The target is a minimal CRISPR polymerase domain-containing protein from Thermogemmatispora.

Target sequence: MGVIEHRSGYQVERVYGIDGDKIGARLEALFIQNDLAEIRRFSQRVTEAMEEIKRLIKCNDGDIVFCSGDSILFLGNFEDEWCRWILQRFAELTGCTASMGVGESPQEAYLGLKLAKAVGGGALIYYRQWETCP

Starting nanobody, numbered sequentially along the chain: QVQLVESGGGLVQVGGSLRLSCVVSGSDIEYSLLGWYRQAPGKRREMVADIYLPDNPNYAGSVKGRFTISRDNAKKTSYLQMNNVKPEDTGVYYCRLLGSKTYWGQGTQVTVSS

Predicted structure:
């Protein structure tokens, strides 16, 4: 059994972690190329993408826990297709893929996100921790 | 409560035109993906077109160049302009709103006669 935490009397909500793939590496490459104009343009695209994604989350009844850089942690109850559409929007706006981890806790969402990154990025991973039964 | 109501379906001759409308109530649509899907007899419901940004719609290959999707956020309405219709366009057309949940209209029948 994974740890499934449902509080009595509350609607079940999921925890979502989204993070851009290899954003730091792309920016480092631009620094090495000494391309200030593209550094500015790329940074602006990421910032604008994050602002749009925050609006999409909020306007669809999501609750943003934090947003920093290219990362968002949010709560809600979103269907798979919506989540994949969000990842597509990030890619369209930035030219980089993003990954999303989903669980019933911050720990599960984080582990799902790490797994999404480990399988190559651009992935949506629902993660549940299971305890092994004897 | 979110509701989607389609209108504009009916009988149309091959090569003709129809315009479908979908009015959304109970929600703003500005930050939602609006779509049109169709289901022919004996087949699965399939995407026809969707639109989020007005100047960046997406189309199924079978309708590109013939159908145009548009939206009017102030009127909470999605439109599907169907031109040069073919017999394979026959089916029930459903409006869809993709937000945190997926909402569907009741469908409107389009029948293309030869």
């Amino acid at each position: 059994m994974g740890v499934i935490e449902h509080r009595s009397g509350y609607q079940v909500e999921r925890v979502y972690g989204i993070d851009g793939d290899k954003i730091g590496a792309r920016l480092e490459a631009l620094f090495i190329q000494n391309d200030l104009a593209e550094i500015r343009r790329f940074s602006q695209r990421v910032t604008e993408a994050m602002e749009e994604i925050k609006r999409l989350i909020k306007c669809n009844d999501g609750d943003i826990v934090f947003c920093s850089g290219d990362s968002i942690l949010f709560l809600g109850n979103f269907e798979d297709e919506w989540c994949r559409w969000i990842l597509q929007r990030f890619a369209e706006l930035t030219g980089c893929t993003a990954s999303m981890g989903v669980g019933e806790s911050p720990q599960e969402a984080y582990l799902g996100l790490k797994l999404a990154k480990a399988v190559g990025g651009g992935a949506l991973i629902y993660y549940r921790q299971w305890e092994t039964c004897p | 409560q979110v509701q989607l109501v389609e209108s504009g379906g009916g009988l149309v001759q091959v090569g003709g035109s129809l315009r479908l409308s979908c009015v959304v109530s109970g929600s703003d649509i500005e930050y939602s993906l609006l779509g049109w899907y169709r289901q022919a007899p004996g087949k699965r419901r399939e995407m026809v077109a969707d639109i989020y940004l007005p100047d960046n719609p997406n189309y199924a290959g079978s309708v590109k160049g013939r159908f145009t999707i548009s939206r009017d956020n102030a009127k909470k309405t999605s439109y599907l302009q169907m031109n040069n219709v073919k017999p394979e366009d026959t089916g029930v057309y459903y409006c869809r709103l993709l937000g945190s949940k997926t909402y569907w209209g009741q469908g409107t029948q389009v029948t293309v006669s030869s």

All structures here are computer models, and every binding outcome is predicted from them rather than measured.

Would you be so kind as to tell me whether Ser32Lys/Leu98Ser binds more tightly or more loosely than the starting nanobody, our first template?

Result: Far more loosely, by prediction, and the variant has no reliable pose. In the template, Ser32 in CDR1 only grazes the target's Asn60 and Trp85, while Leu98 in CDR3 rests against its Glu81, Trp82 and Trp85. Serine probably cannot cover those tryptophans as leucine does, and lysine may crowd position 32, but this step cannot separate the two effects.

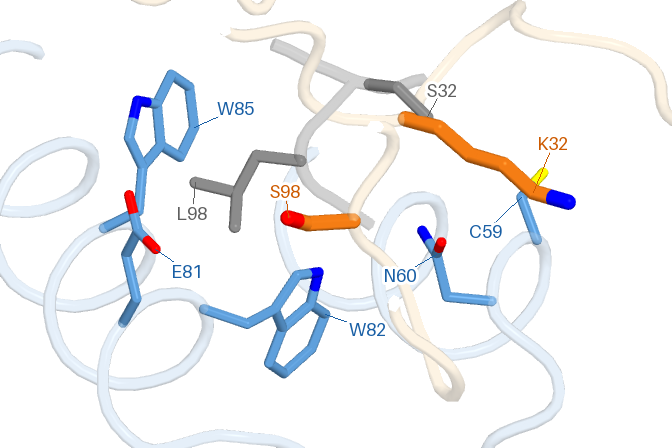
Ser32Lys/Leu98Ser near target Cys59, Asn60, Glu81, Trp82 and Trp85, with old side chains gray, new ones orange and target residues blue. In every panel, a dashed line is a polar contact in that particular model; a bond that most other predictions lack is treated as absent in the text.

Could you kindly advise me whether Thr102Arg weakens or strengthens the grip on the target?

Result: It greatly weakens the predicted grip. Thr102 in CDR3 hydrogen-bonds to the target's loop residue Glu79 through both backbone and side chain. Arginine trades these bonds for salt bridges with Glu79 and Glu81, and elsewhere the binder's Tyr52 loses its hydrogen bond to target Glu52. The charges are complementary, but a long, flexible side chain may anchor CDR3 less precisely than threonine does.

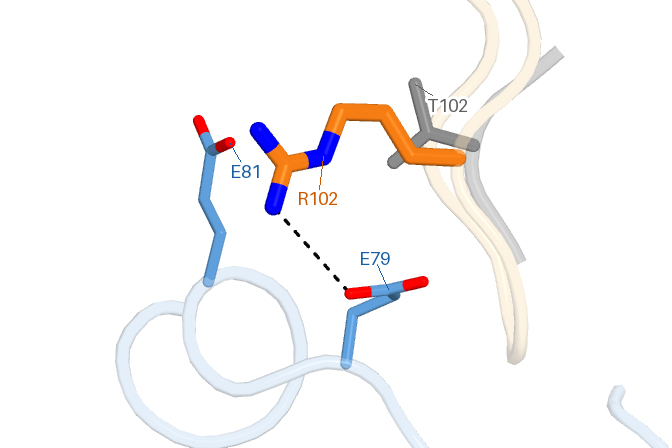
Thr102Arg beside the target's Glu79 and Glu81.

Should I expect Tyr52Glu to boost binding?

Result: No, expect a steep decline. The binder's Tyr52, in CDR2, lies against the target's helical residues Glu52, Leu56, Trp85 and Arg89, and hydrogen-bonds to that Glu52. Glutamate gives up all of this, bonding instead to target Gln88 and sitting near the like-charged Glu92. The binder's Leu53 gains a backbone hydrogen bond to Arg89, but that apparently cannot offset the lost ring and the repulsion.

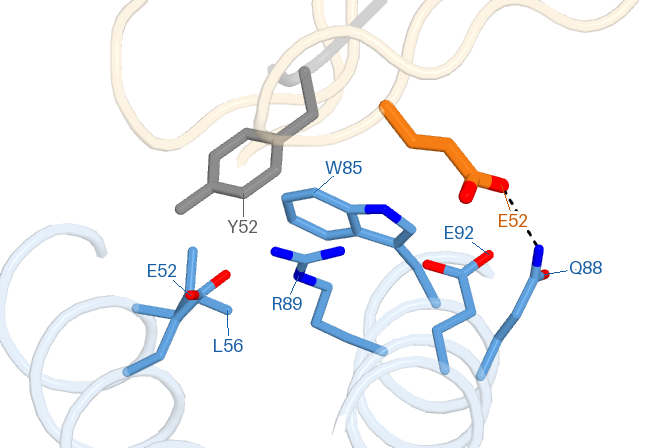
Tyr52Glu among the target's Glu52, Leu56, Trp85, Gln88, Arg89 and Glu92.

Does the Arg96Gly variant bind more tightly or more loosely than the template?

Result: Much more loosely, according to the model. Arg96 in CDR3 forms a salt bridge with the target's Glu81, and with glycine there no dependable pose emerges. Losing the charge pair is a likely cause, though glycine may also loosen the base of the loop.

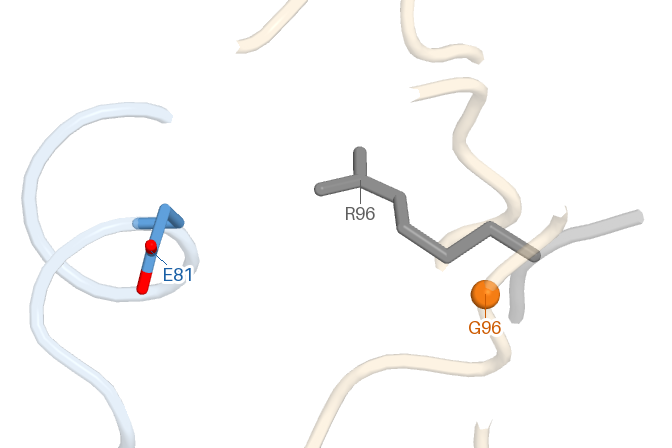
Arg96Gly opposite the target's Glu81.

Could you advise me whether Tyr31Trp/Ser32His weakens or strengthens the grip?

Result: It is predicted to strengthen it, and this variant becomes the template. In CDR1, Trp31 keeps the tyrosine's packing against target Arg55, Leu56 and Cys59, and its backbone hydrogen bond to Asn60. His32 packs against Asn60 and hydrogen-bonds to it, where serine hardly reached, while the binder's Ser100 stops packing there. A broader ring on the helix and a new polar contact could both help, so for now the credit belongs to the pair.

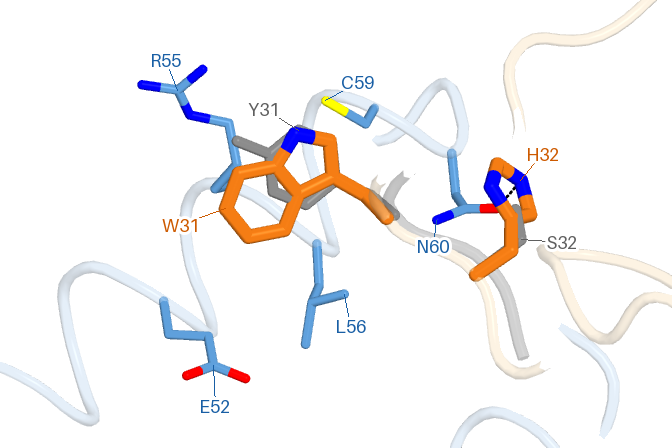
Tyr31Trp/Ser32His alongside the target's Glu52, Arg55, Leu56, Cys59 and Asn60.

Should I expect a boost from Leu33Trp?

Result: No, a large drop is predicted. Leu33 in CDR1 leans on the target's Trp85, and so does its replacement, while the binder's Ser100 regains its packing on Asn60. These contacts do not explain the drop. Perhaps the bulky indole fits poorly where binder residues 52 and 98 already meet the same tryptophan.

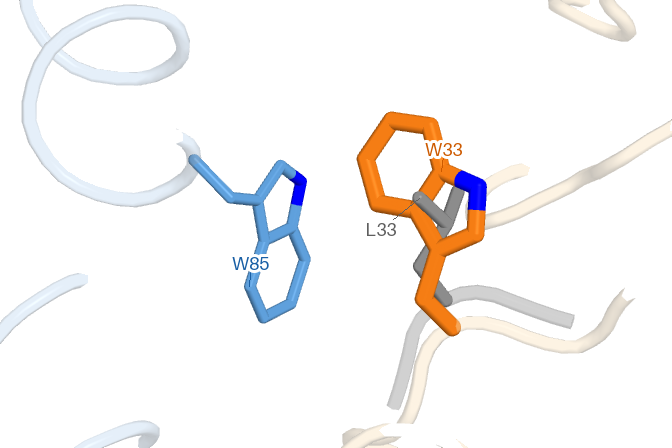
Leu33Trp against the target's Trp85.

Would you tell me whether Tyr52Phe makes binding tighter or looser than in the template?

Result: Tighter, in the prediction, so the mutation is carried forward. Removing the hydroxyl costs the hydrogen bond to target Glu52, but the ring now packs against that residue and stays on Leu56, Trp85 and Arg89. The ring seems to be what counts in this CDR2 position. A hydroxyl must shed water to enter an interface, and its hydrogen bond may not repay that cost here.

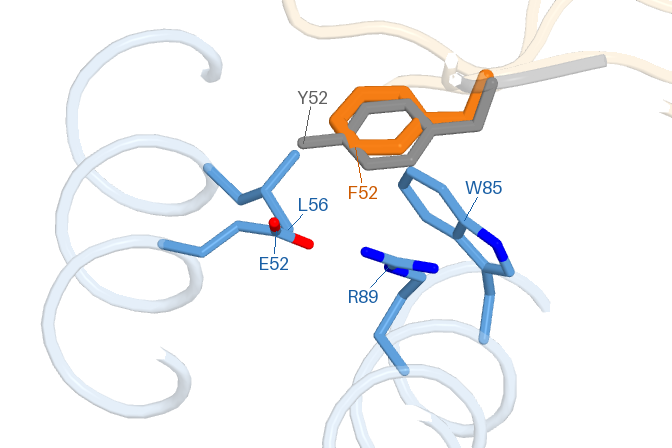
Tyr52Phe amid the target's Glu52, Leu56, Trp85 and Arg89.

Does Ser100Pro weaken or strengthen the nanobody's hold?

Result: It strengthens the modelled hold, and Pro100 joins the template. Ser100 in CDR3 packs on target Phe78, makes a backbone hydrogen bond to Asn60 and pairs backbone to backbone with Glu79. Proline, which has no backbone NH, loses the bond to Asn60 but packs against that residue and keeps the other contacts. Its compact ring plausibly fits between these target loops while stiffening CDR3 in a useful shape.

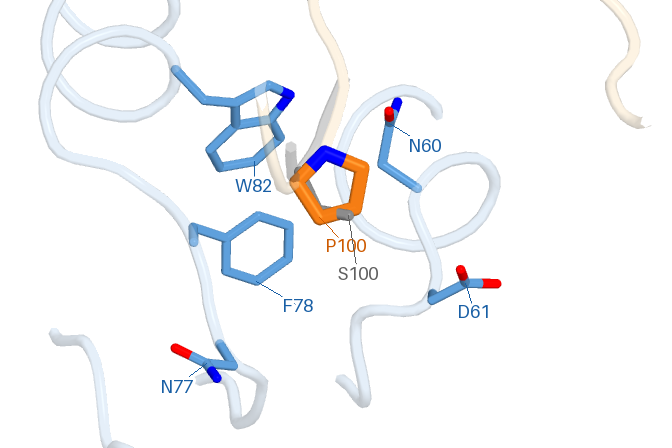
Ser100Pro near the target's Asn60, Asp61, Asn77, Phe78 and Trp82.

Should I expect Pro100Leu to improve binding?

Result: No, expect a sharp fall. Proline sits against target Asn60 and Phe78, whereas the leucine variant cannot be placed on the target with any certainty. Leucine is also nonpolar, but it projects farther and leaves the backbone freer, which suggests that this site needs more than hydrophobicity.

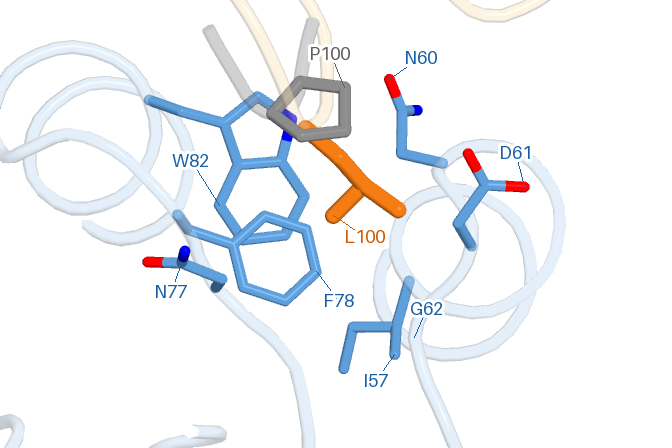
Pro100Leu, laid onto the template's pose, near target Asn60, Asp61, Asn77, Phe78 and Trp82.

Would you be so kind as to say whether Pro100Arg binds more tightly or more loosely than the template?

Result: More loosely, though the predicted loss is milder than with leucine. Arginine keeps the packing on target Asn60 and Phe78 and the backbone pairing with Glu79. It even restores the backbone hydrogen bond to Asn60 and adds a salt bridge with Asp61. Its flexible chain may escape a tight space by reaching toward that charge, yet the extra bonds seem worth less than proline's rigidity and fit.

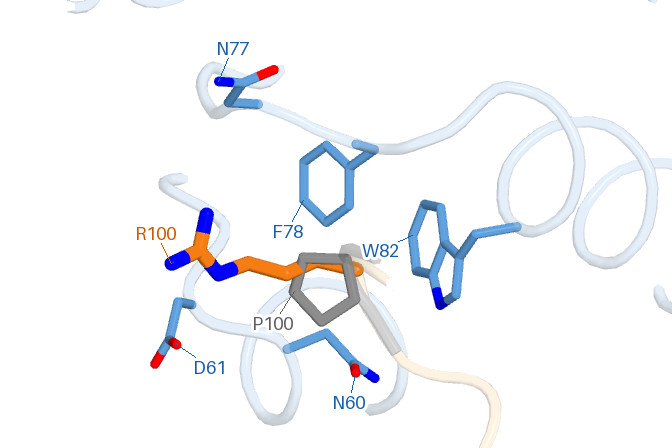
Pro100Arg beside the target's Asn60, Asp61, Asn77, Phe78 and Trp82.

Could you kindly advise me whether Leu53Thr/Lys101Thr weakens or strengthens the grip?

Result: It weakens the computed grip severely, and the nanobody shifts to a different pose. Leu53 in CDR2 only brushes target Arg89, and threonine brushes Glu92 instead. Lys101 in CDR3 lies along the target's Glu79, while Thr101 finds no consistent partner. Removing a long, positive side chain from an acidic patch may matter, but neither mutation is tested alone.

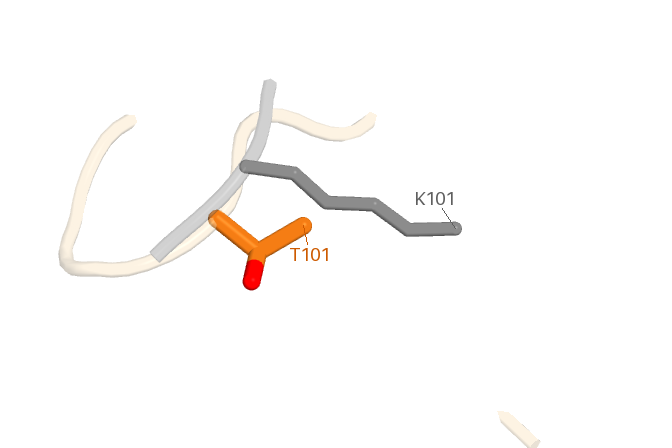
Lys101Thr, with the template laid onto the variant's pose and no target residue near enough to draw.

Is Pro100Tyr likely to boost binding?

Result: No, a major decline is likely. The model finds no convincing pose to replace the one in which proline meets target Asn60, Phe78 and Glu79. An aromatic ring might seem a natural partner for Phe78, but tyrosine is probably too bulky here, and it also gives up proline's restraint on the loop.

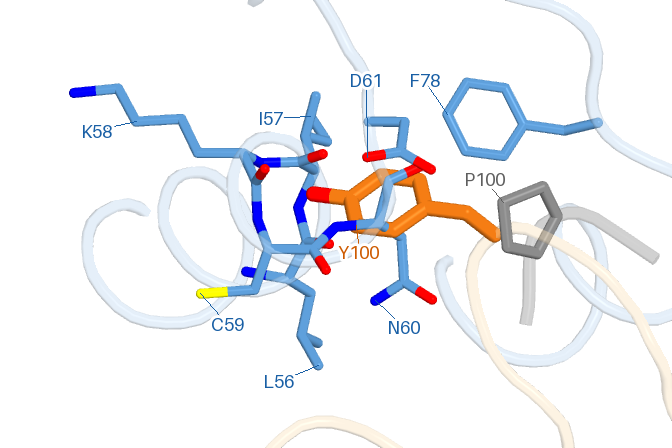
Pro100Tyr, laid onto the template's pose, near target Leu56, Cys59, Asn60, Asp61 and Phe78.

Does Phe52Ile bind more tightly or more loosely than the template?

Result: Far more loosely, by prediction, with no trustworthy pose. The binder's Phe52 spans target Glu52, Leu56, Trp85 and Arg89, and the shorter, branched isoleucine probably cannot reproduce that flat surface. Together with the glutamate and tyrosine results, this points to a preference for an aromatic ring.

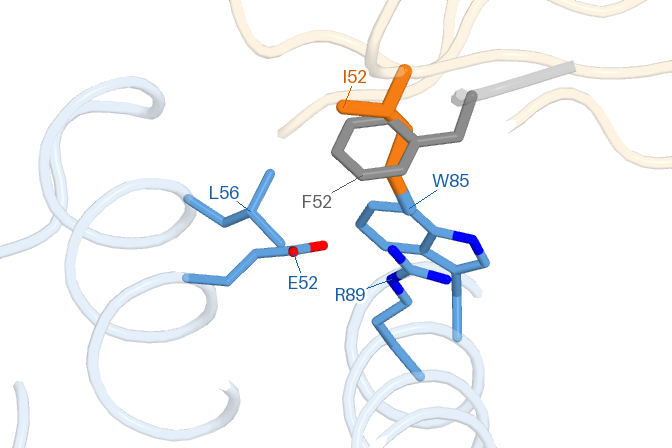
Phe52Ile among the target's Glu52, Leu56, Trp85 and Arg89.

Could you tell me whether Leu98Ile weakens or strengthens the hold on the target?

Result: The predicted hold is much weaker, and the pose becomes uncertain. Leu98 nestles against target Glu81, Trp82 and Trp85. Isoleucine has the same atoms but branches closer to the backbone, which may spoil the fit against the tryptophans or strain CDR3. Even a conservative mutation can be costly at a closely packed site.

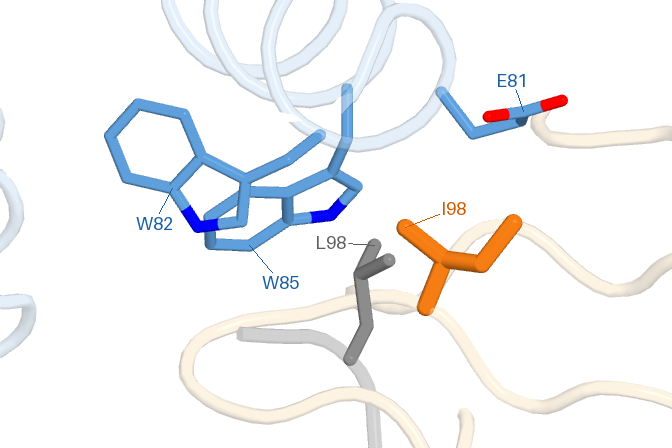
Leu98Ile facing the target's Glu81, Trp82 and Trp85.

Should I expect Pro100Ile/Lys101Ile to boost binding?

Result: No, expect a large decline, without a credible pose. In the template these CDR3 neighbors together engage target Asn60, Phe78 and Glu79. Two branched, nonpolar side chains could disturb the backbone pairing with Glu79, and they remove a positive charge beside it. The share due to each mutation is unknown.

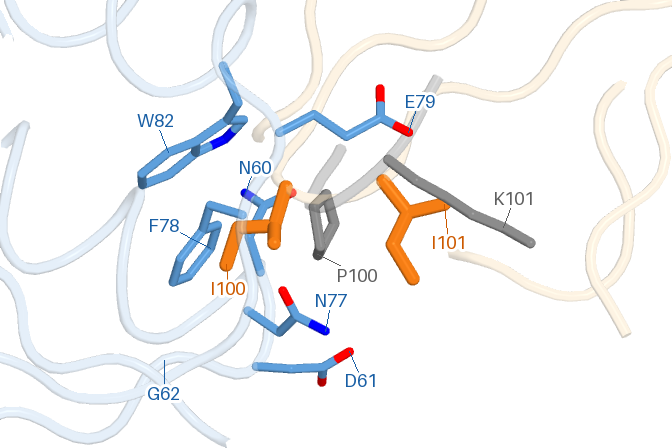
Pro100Ile/Lys101Ile, laid onto the template's pose, near target Asn60, Asp61, Phe78, Glu79 and Trp82.

Would you kindly tell me whether Trp31Tyr binds more tightly or more loosely than the template?

Result: Much more loosely in the model. Both residues pack on target Arg55, Leu56 and Cys59 and make the backbone hydrogen bond to Asn60, so the contact partners do not account for the gap. The larger indole may simply cover the helix better. Because His32 stays in place, this reversal shows that Trp31 matters in its own right in this template, while the separate value of His32 remains open.

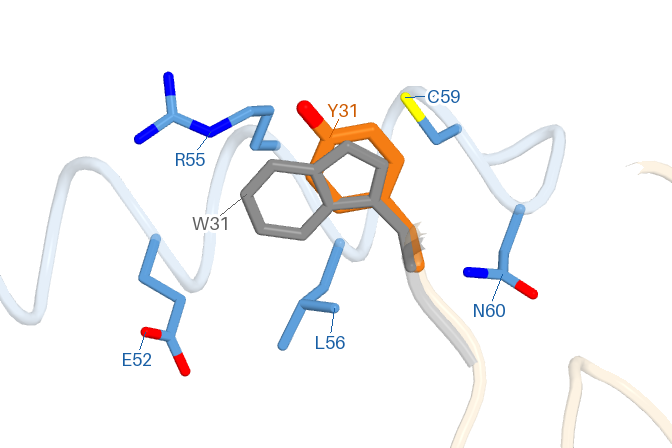
Trp31Tyr alongside the target's Glu52, Arg55, Leu56, Cys59 and Asn60.

Could you advise me whether Arg96Leu/Pro100Phe weakens or strengthens the grip?

Result: It is expected to weaken it greatly, and no firm pose is found. Leucine cannot form Arg96's salt bridge with target Glu81, and phenylalanine puts a large ring where proline meets Asn60 and Phe78. Single mutations at each position have already fared poorly, so either or both could be responsible.

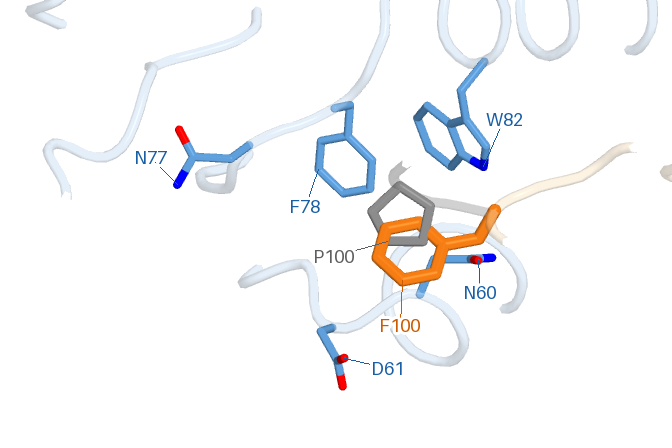
Pro100Phe near the target's Asn60, Asp61, Asn77, Phe78 and Trp82.

The best design overall carries Tyr31Trp/Ser32His/Tyr52Phe/Ser100Pro. It is predicted to bind far better than the starting nanobody, and its interface is modelled with confidence.

Final sequence: QVQLVESGGGLVQVGGSLRLSCVVSGSDIEWHLLGWYRQAPGKRREMVADIFLPDNPNYAGSVKGRFTISRDNAKKTSYLQMNNVKPEDTGVYYCRLLGPKTYWGQGTQVTVSS

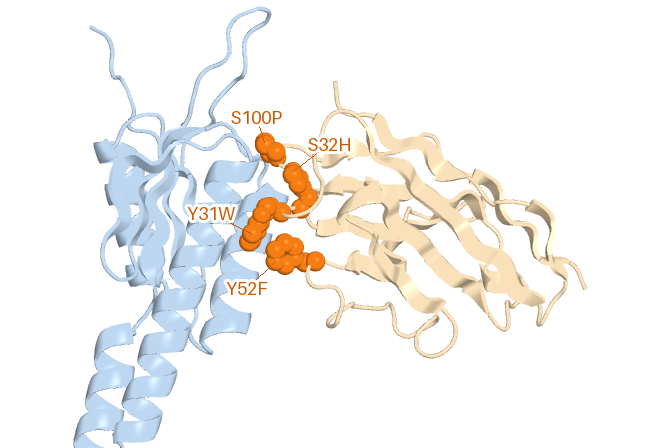
The whole final complex, with the target pale blue, the binder pale orange and the side chains that differ from the start as orange spheres.

Against the target's helices, the predictions favor closely matched rings and nonpolar side chains. The binder does best with tryptophan at 31 over Arg55, Leu56 and Cys59, phenylalanine at 52 against Leu56, Trp85 and Arg89, and leucines at 33 and 98 on Trp85, the latter also reaching Trp82. Histidine at 32 supplies a hydrogen bond to Asn60, although its benefit is not isolated.

Along the target's loops and nearby acidic patch, the predictions favor compact, rigid proline at 100 against Asn60 and Phe78, arginine at 96 for Glu81, and threonine at 102 for hydrogen bonds to Glu79. Lysine at 101 also meets Glu79, though it is only ever changed alongside another residue.

They disfavor large side chains at 33 and 100, isoleucine in place of Phe52 or Leu98, a negative charge at 52 and the loss of Arg96. New salt bridges from positions 100 and 102 also come with weaker predicted binding, which suggests that this target rewards fit more than added charge.